Our target was a cohesin domain-containing protein from Acidobacteriota.

Target sequence, with residues cited without a prefix: MTQPAGSTFAVNVLLTGAQNVYSVPLQVSYDPKVLQVVNVSNGGLLSQDGQAVALVHRDDEQSGALQITATRPPGSAGISGQGAVVTLTFMAKASGQSTLTISKGGAKDPSMQSLPVSGAVATVTVQ

Starting antibody Fv, with heavy (H:) and light (L:) chains each numbered sequentially: VH: DVQLQESGPGLVKPSQSLSLTCSVTGYSITSSGFWNWIRQFPGNKLEWMGYIRDDGSTRYNPSLKNRVSITRDTSKNQFFLKLNSVTAEDTARYYCTRTYPAFDYWGQGTLVTVSA VL: DIVMTQSQKFMSTSVGDRVSITCKASQNIDTNLAWYQQKPGQSPKLLIYSISIRYTGVPDRFTGSGSGTDFTLTINNMKSEDLADYFCQQSGQLPFTFGAGTKLELK

Here is the predicted structure of the unmutated complex.
């Protein structure tokens, strides 16, 4: 995707084939010279039954590492399906190209046992 | 708390240059963000004129046909608008703004009238 | 330049109403859409960016929706303090451009 410097845009982190998902810890890598993280919000998948989602995130702007954990309420069942786990909002800072990489992505069931997931890659070009 | 304040002459004669200052407090203009000039004409139409970035680089609205320049003085935490060869059509309220994530902080605006 | 069209220049409304203000871009602008509120004698205030994300301090009754070229600002449970001009703005392409605005008035 292509964005002018000074624009703000959103990207969804999708989870497909979710079964019994309670918590999604993930890390997003980006080029901090090109992009600025300005918001991390609930994507809707983990709240599709109307329950709230606890969304904890930390952005290391020096390395371009955004750590996120989205978790359903304590004692709740997992969610199955597909959709956006989180929505990431970036500001385009400088001309260049940034890859968005989901690293250390995982999913946990209500017993905090690991579920299989795979990562994704996207590219943003700033003009 | 971030605040922006425009200052400069309210009356400019045709063919002269309009010069305005934006004074910024509570946030450094060299921190992340874009520092814009936006004007509002009689009738409420808004026009983005250009920005100076935190690194000092600029981009301008092509409709201003190279009449505009935006500069800064980082030691005073100020940025400036210069608009050359003004006509009555440049009469407007001029705002300075910050982008982060969009135009989130605006000055109160200063009215500039171009009249002989 | 991308032209942003707000076809409704004026809208009459009452306190408690649900109000929808529309904005159309002349070409696809992805998610690069913001909404601003301007009351008489005041500077514009950012309400919503990236189509649907409320800026800090903006009440929940303001919601944004749409995609691509067609966008809507909705005010649920309209309050008297919401009487203002509303502008959409695109940042998908330079120069950044605004709609002509929609003025909310009491019936």
């Amino acid at each position: 995707m292509t964005q002018p410097a000074g624009s703000t845009f959103a990207v969804n982190v999708l989870l497909t084939g979710a079964q019994n998902v309670y918590s999604v810890p993930l890390q997003v890598s980006y080029d901090p010279k090109v992009l600025q993280v300005v918001n991390v919000s609930n994507g809707g998948l983990l709240s599709q039954d109307g329950q709230a989602v606890a969304l904890v995130h930390r952005d290391d702007e020096q390395s371009g590492a955004l750590q996120i954990t989205a978790t359903r309420p304590p004692g709740s069942a997992g969610i199955s399906g597909q959709g956006a786990v989180v929505t990431l909002t970036f500001m385009a800072k400088a001309s260049g190209q940034s890859t968005l990489t989901i690293s250390k992505g995982g999913a946990k069931d209500p017993s905090m046992q690991s579920l299989p997931v795979s990562g994704a890659v996207a590219t943003v070009t700033v003009q | 708390d971030v605040q922006l304040q425009e200052s400069g002459p309210g009356l400019v004669k045709p063919s002269q240059s309009l010069s305005l200052t934006c004074s910024v407090t509570g946030y450094s203009i060299t921190s992340s963000g874009f520092w814009n000039w936006i004007r509002q004409f009689p009738g409420n139409k808004l026009e983005w004129m250009g920005y100076i970035r935190d690194d000092g680089s600029t981009r301008y609205n092509p409709s201003l046909k190279n009449r505009v320049s935006i500069t800064r003085d980082t030691s005073k935490n100020q940025f400036f608008l210069k608009l050359n060869s003004v006509t009555a059509e440049d009469t407007a309220r001029y705002y300075c703004t910050r982008t982060y994530p969009a135009f989130d902080y605006w000055g109160q605006g200063t009215l500039v009238t171009v009249s002989a | 330049d991308i032209v942003m069209t707000q076809s409704q220049k004026f809208m009459s409304t009452s306190v408690g109403d649900r109000v929808s203000i529309t904005c159309k871009a002349s070409q696809n602008i992805d998610t690069n859409l913001a909404w601003y509120q301007q009351k008489p004698g005041q500077s514009p205030k950012l309400l919503i960016y990236s189509i649907s994300i409320r800026y800090t301090g903006v009440p929940d009754r303001f919601t944004g929706s749409g995609s691509g070229t067609d966008f809507t600002l909705t005010i649920n449970n309209m309050k008297s303090e919401d009487l203002a001009d509303y502008f959409c703005q695109q940042s998908g392409q330079l120069p950044f451009t605004f709609g002509a605005g929609t003025k909310l008035e009491l019936k």

Every structure and outcome here came from computation, and none was measured at the bench.

## Mutant 1: L:N32->H

We began in CDR-L1 with L:N32->H, and the modelled interaction got much weaker. The asparagine had made a hydrogen bond to the target's Q3, whereas the histidine mutant could not be placed reliably on the target. Histidine can form hydrogen bonds too, but its ring may have been too bulky or wrongly angled here.

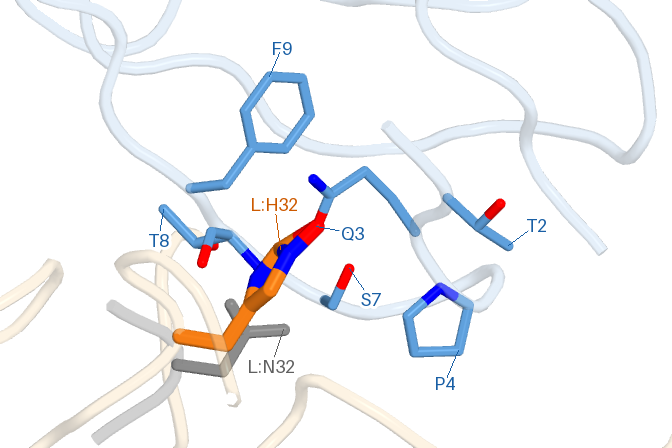
L:N32->H beside target T2, Q3, P4 and S7 to F9, with the old side chain gray, the new one orange and target residues blue. Dashes in these pictures mark polar contacts in a single prediction; some don't hold up in repeat predictions, and the text doesn't count them.

## Mutant 2: L:S91->L

L:S91->L, in CDR-L3, was strongly disfavored by the calculation. The small serine had rested against S7 on a target strand, and with leucine no trustworthy complex emerged. A likely reading is that the space could not take a larger, hydrophobic side chain.

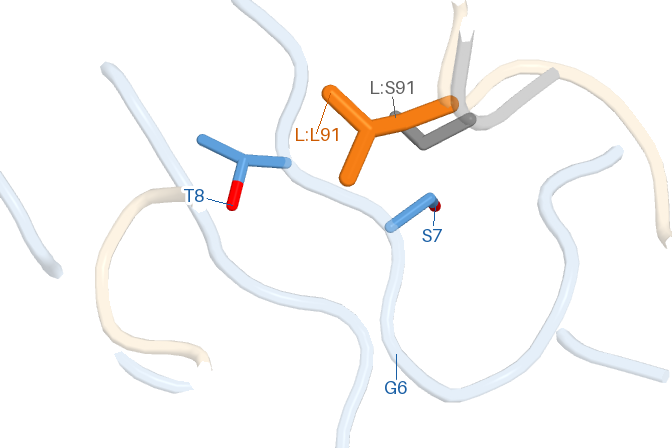
L:S91->L with target G6, S7 and T8.

## Mutant 3: H:P101->M

Over in CDR-H3, H:P101->M was predicted to weaken binding greatly. Proline had touched V38 while its backbone hydrogen-bonded to T8. With methionine the binding arrangement was uncertain, so we could only suspect that a long side chain crowded the loop's close approach to the target.

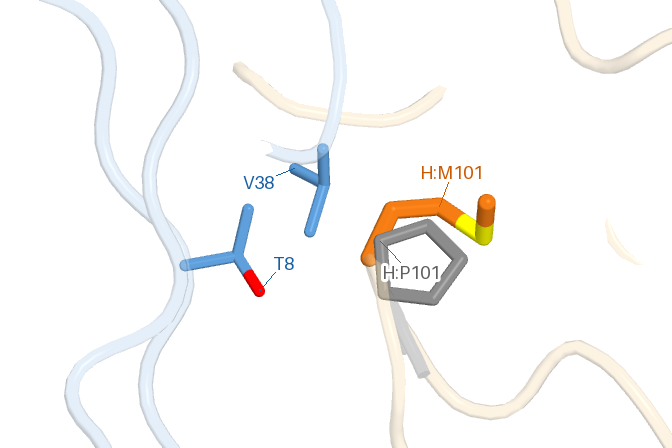
H:P101->M near target T8 and V38.

## Mutant 4: H:Y51->R

With H:Y51->R, in CDR-H2, the modelled interaction became far weaker. Tyrosine had done two jobs at A5, lying against this loop residue and hydrogen-bonding to its backbone. The arginine mutant found no dependable placement, perhaps because a flexible, charged side chain could not reproduce that pairing of ring and hydroxyl.

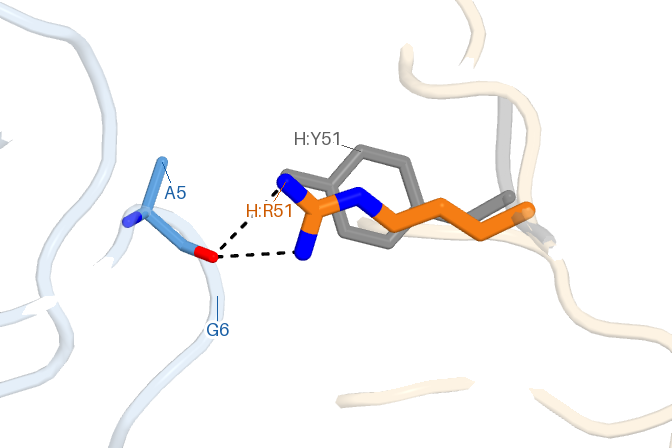
H:Y51->R alongside target A5 and G6.

## Mutant 5: H:F34->N

Next came H:F34->N in CDR-H1, which the calculation heavily disfavored. Phenylalanine had bridged two stretches of the target, with A5 and G6 in one and M91 and K93 in the other. Asparagine left the complex poorly defined, plausibly because a small amide could not cover that broad patch.

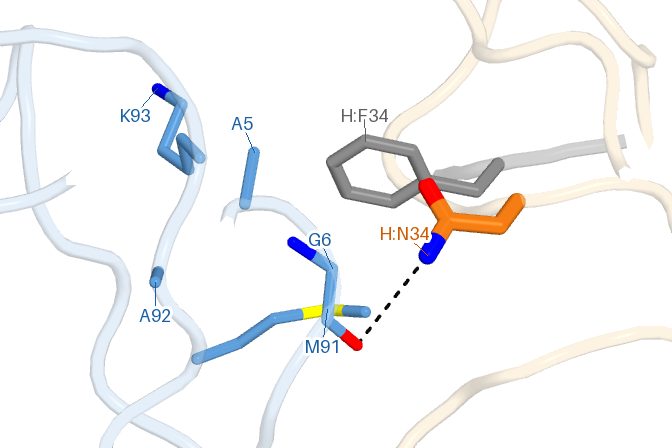
H:F34->N among target A5, G6, M91, A92 and K93.

## Mutant 6: L:F96->Y

L:F96->Y added a hydroxyl in CDR-L3, and predicted binding weakened sharply. The phenylalanine had sat against G6, where the absence of a side chain lets a ring approach the backbone. The mutant gave no reliable structure to inspect, but the hydroxyl may have clashed or been buried without a partner.

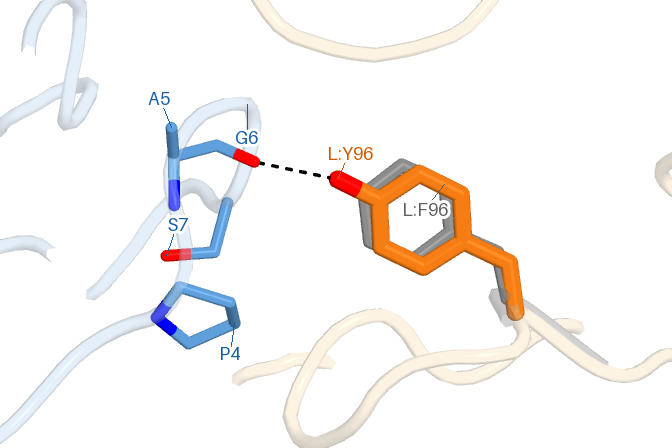
L:F96->Y next to target P4, A5, G6 and S7.

## Mutant 7: H:Y100->W

The CDR-H3 mutation H:Y100->W made the modelled interaction weaker. Tyrosine had hydrogen-bonded to Q36 and lain across Q36, V38 and M91. Tryptophan still touched Q36 and M91 but gave up the hydrogen bond and V38.

Elsewhere, L:Y49 traded T89 for V38, and H:R53 lost its contact with A94. The bigger ring apparently did not make up for the missing hydroxyl and these shifts.

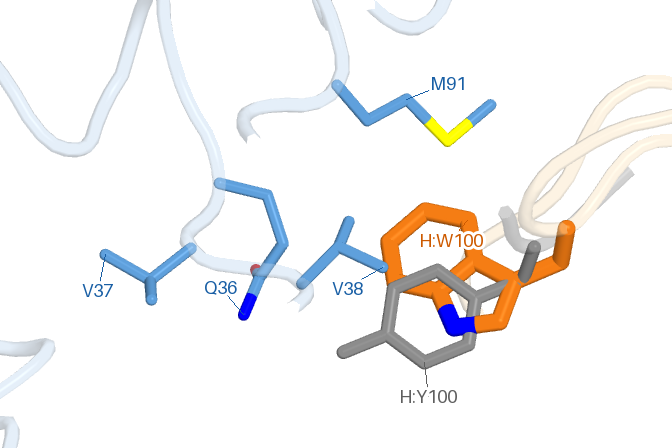
H:Y100->W with target Q36, V37, V38 and M91.

## Mutant 8: H:Y51->E

Back in CDR-H2, the calculation strongly disfavored H:Y51->E. In place of tyrosine's hold on A5, we had no credible bound arrangement. Both charges had now fared badly here, which suggested that the trouble lay in losing the tyrosine's shape and hydrogen bond.

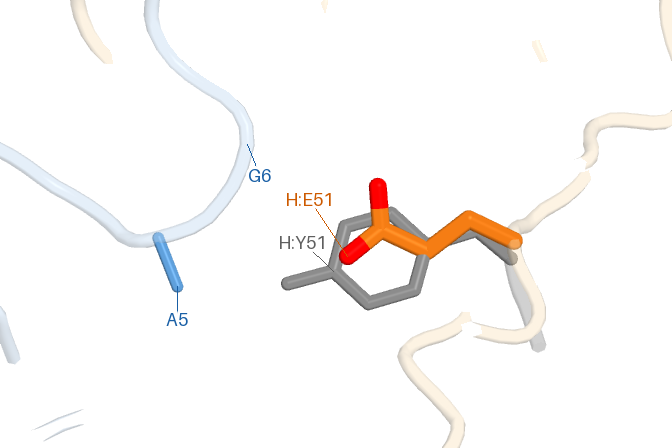
H:Y51->E beside target A5 and G6.

## Mutant 9: H:S32->G

H:S32->G, in CDR-H1, left predicted binding essentially unchanged. Serine had only grazed Q36 and K93, and glycine made no consistent contact, so there was probably little to lose. The starting sequence remained the working design.

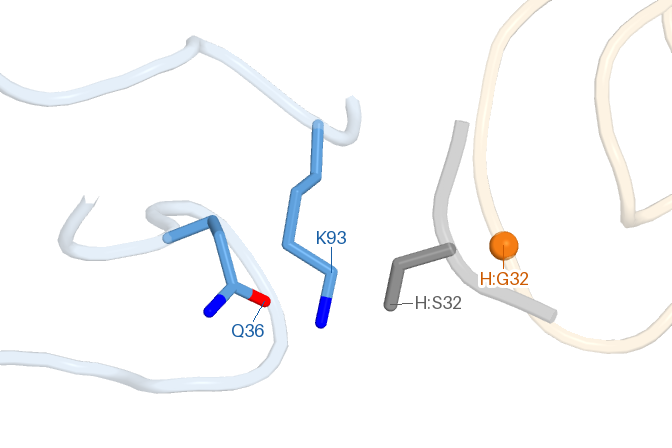
H:S32->G near target Q36 and K93.

## Mutant 10: H:S32->V

At the same position, H:S32->V was predicted to strengthen binding. Where serine had hardly reached Q36 and K93, valine settled against both. Those residues have polar tips, but their hydrocarbon stems probably suited valine's methyl groups. This mutant became the working design.

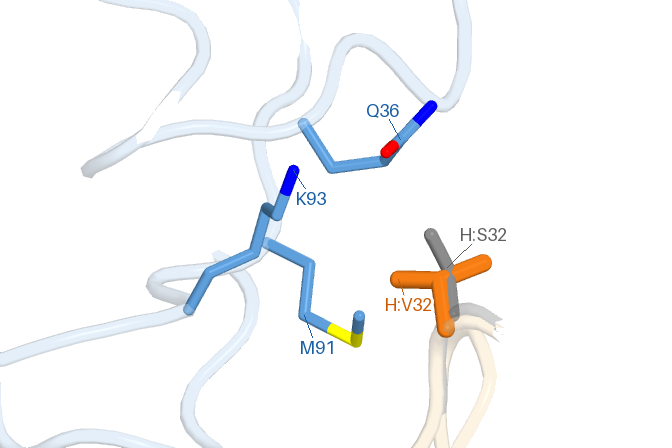
H:S32->V with target Q36, M91 and K93.

## Mutant 11: H:R53->E

On that background, H:R53->E in CDR-H2 made the modelled interaction much weaker. Arginine had hydrogen-bonded to the backbone of K93 and leaned on A94, while glutamate merely brushed A5 and K93.

You might expect an acid to suit a nearby lysine. But arginine's partner had been the backbone, and a charged glutamate cannot donate a hydrogen bond to a carbonyl, which may explain the loss.

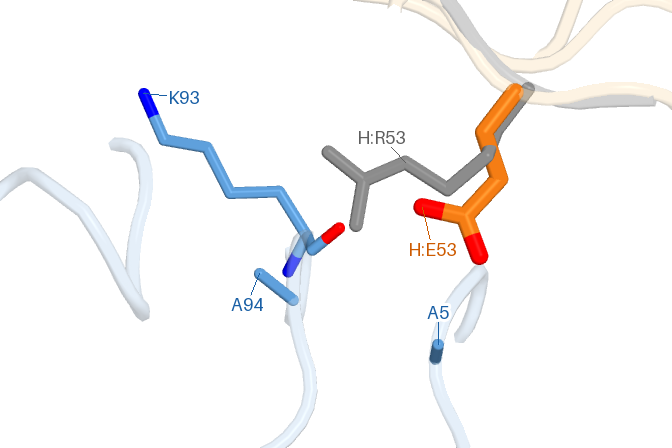
H:R53->E alongside target A5, K93 and A94.

## Mutant 12: H:P101->A

We returned to CDR-H3 with H:P101->A, and the calculation favored it. Alanine itself only skimmed T8 and V38, but the backbone hydrogen bond to T8 passed to its neighbor, H:A102. H:F34 also gained contact with A92, and L:N32 with F9, while H:Y100 lost M91 and L:I53 lost N39 and T89.

Why alanine, when methionine had fared so poorly? Perhaps replacing proline let the loop resettle, provided the side chain stayed small. The mutation joined H:S32->V in the working design.

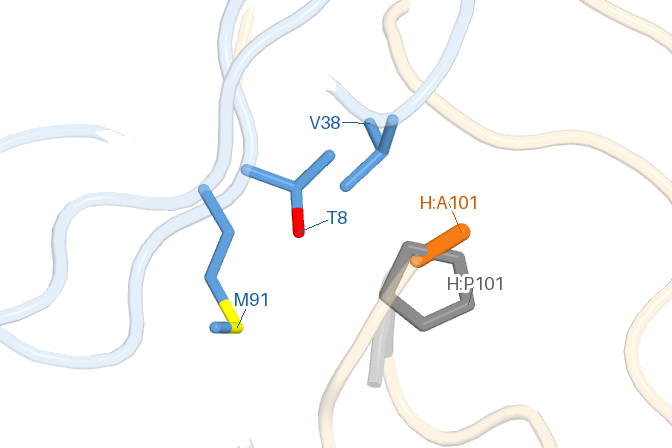
H:P101->A near target T8, V38 and M91.

## Mutant 13: L:G92->R

With L:G92->R, in CDR-L3, the modelled interaction stayed about level. Glycine had made only glancing contact with P4, and arginine reached the backbone of T2 with a hydrogen bond. Meanwhile, L:N32 came away from F9 and L:L94 from P4, possibly cancelling the gain. The working design kept its glycine.

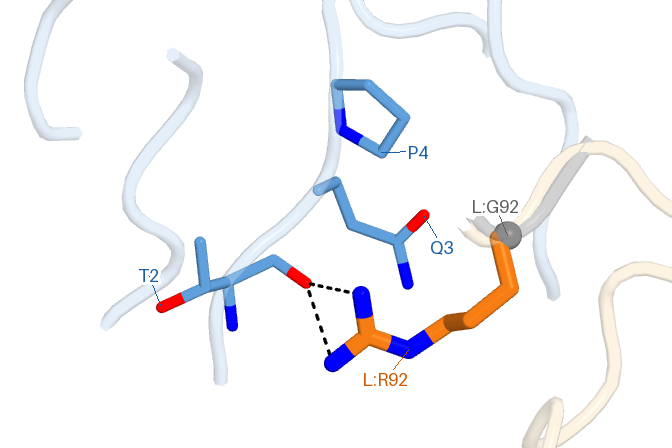
L:G92->R beside target T2, Q3 and P4.

## Mutant 14: H:F34->S

H:F34->S, in CDR-H1, was predicted to weaken binding severely. The ring had by now been touching A5, G6, M91, A92 and K93, and with serine no convincing complex was found. As with asparagine, a small polar side chain seemed unable to replace that aromatic surface.

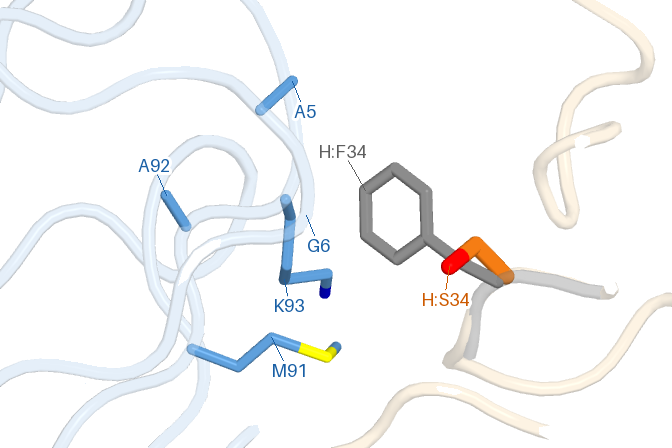
H:F34->S laid onto the working design's pose, with target A5, G6, M91, A92 and K93.

## The design and its lessons

The best design overall carried H:S32->V and H:P101->A. Its interface was modelled with confidence, and the calculation favored it far above the start.

Final sequence: VH: DVQLQESGPGLVKPSQSLSLTCSVTGYSITSVGFWNWIRQFPGNKLEWMGYIRDDGSTRYNPSLKNRVSITRDTSKNQFFLKLNSVTAEDTARYYCTRTYAAFDYWGQGTLVTVSA VL: DIVMTQSQKFMSTSVGDRVSITCKASQNIDTNLAWYQQKPGQSPKLLIYSISIRYTGVPDRFTGSGSGTDFTLTINNMKSEDLADYFCQQSGQLPFTFGAGTKLELK

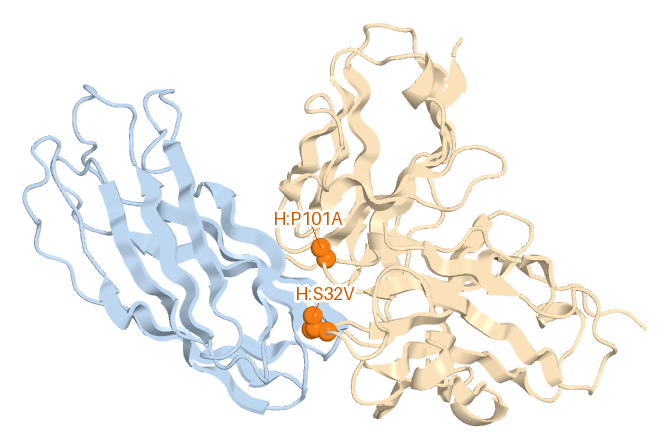
The whole final complex, with the target pale blue, the binder pale orange and the mutated side chains H:V32 and H:A101 as orange spheres.

So what did this target want from a binder? Around its A5 and G6, the predictions favored aromatic rings: H:F34 reaching across to M91 through K93, H:Y51 bonding to the A5 backbone, and L:F96 with no added hydroxyl. They also favored well-placed hydrogen bonds, from H:R53 to the K93 backbone, H:Y100 to Q36 and L:N32 to Q3. H:R59, L:T31, L:Y49 and L:L94 made contacts too, but were never varied.

Near S7 and T8, small side chains were preferred, with serine at L:91 and alanine at H:101, while a compact hydrophobic valine at H:32 suited Q36 and K93. The changes to avoid, by these predictions, were small polar residues at H:34, either charge at H:51, an acid at H:53, and extra bulk at L:32, L:91, L:96, H:100 or H:101.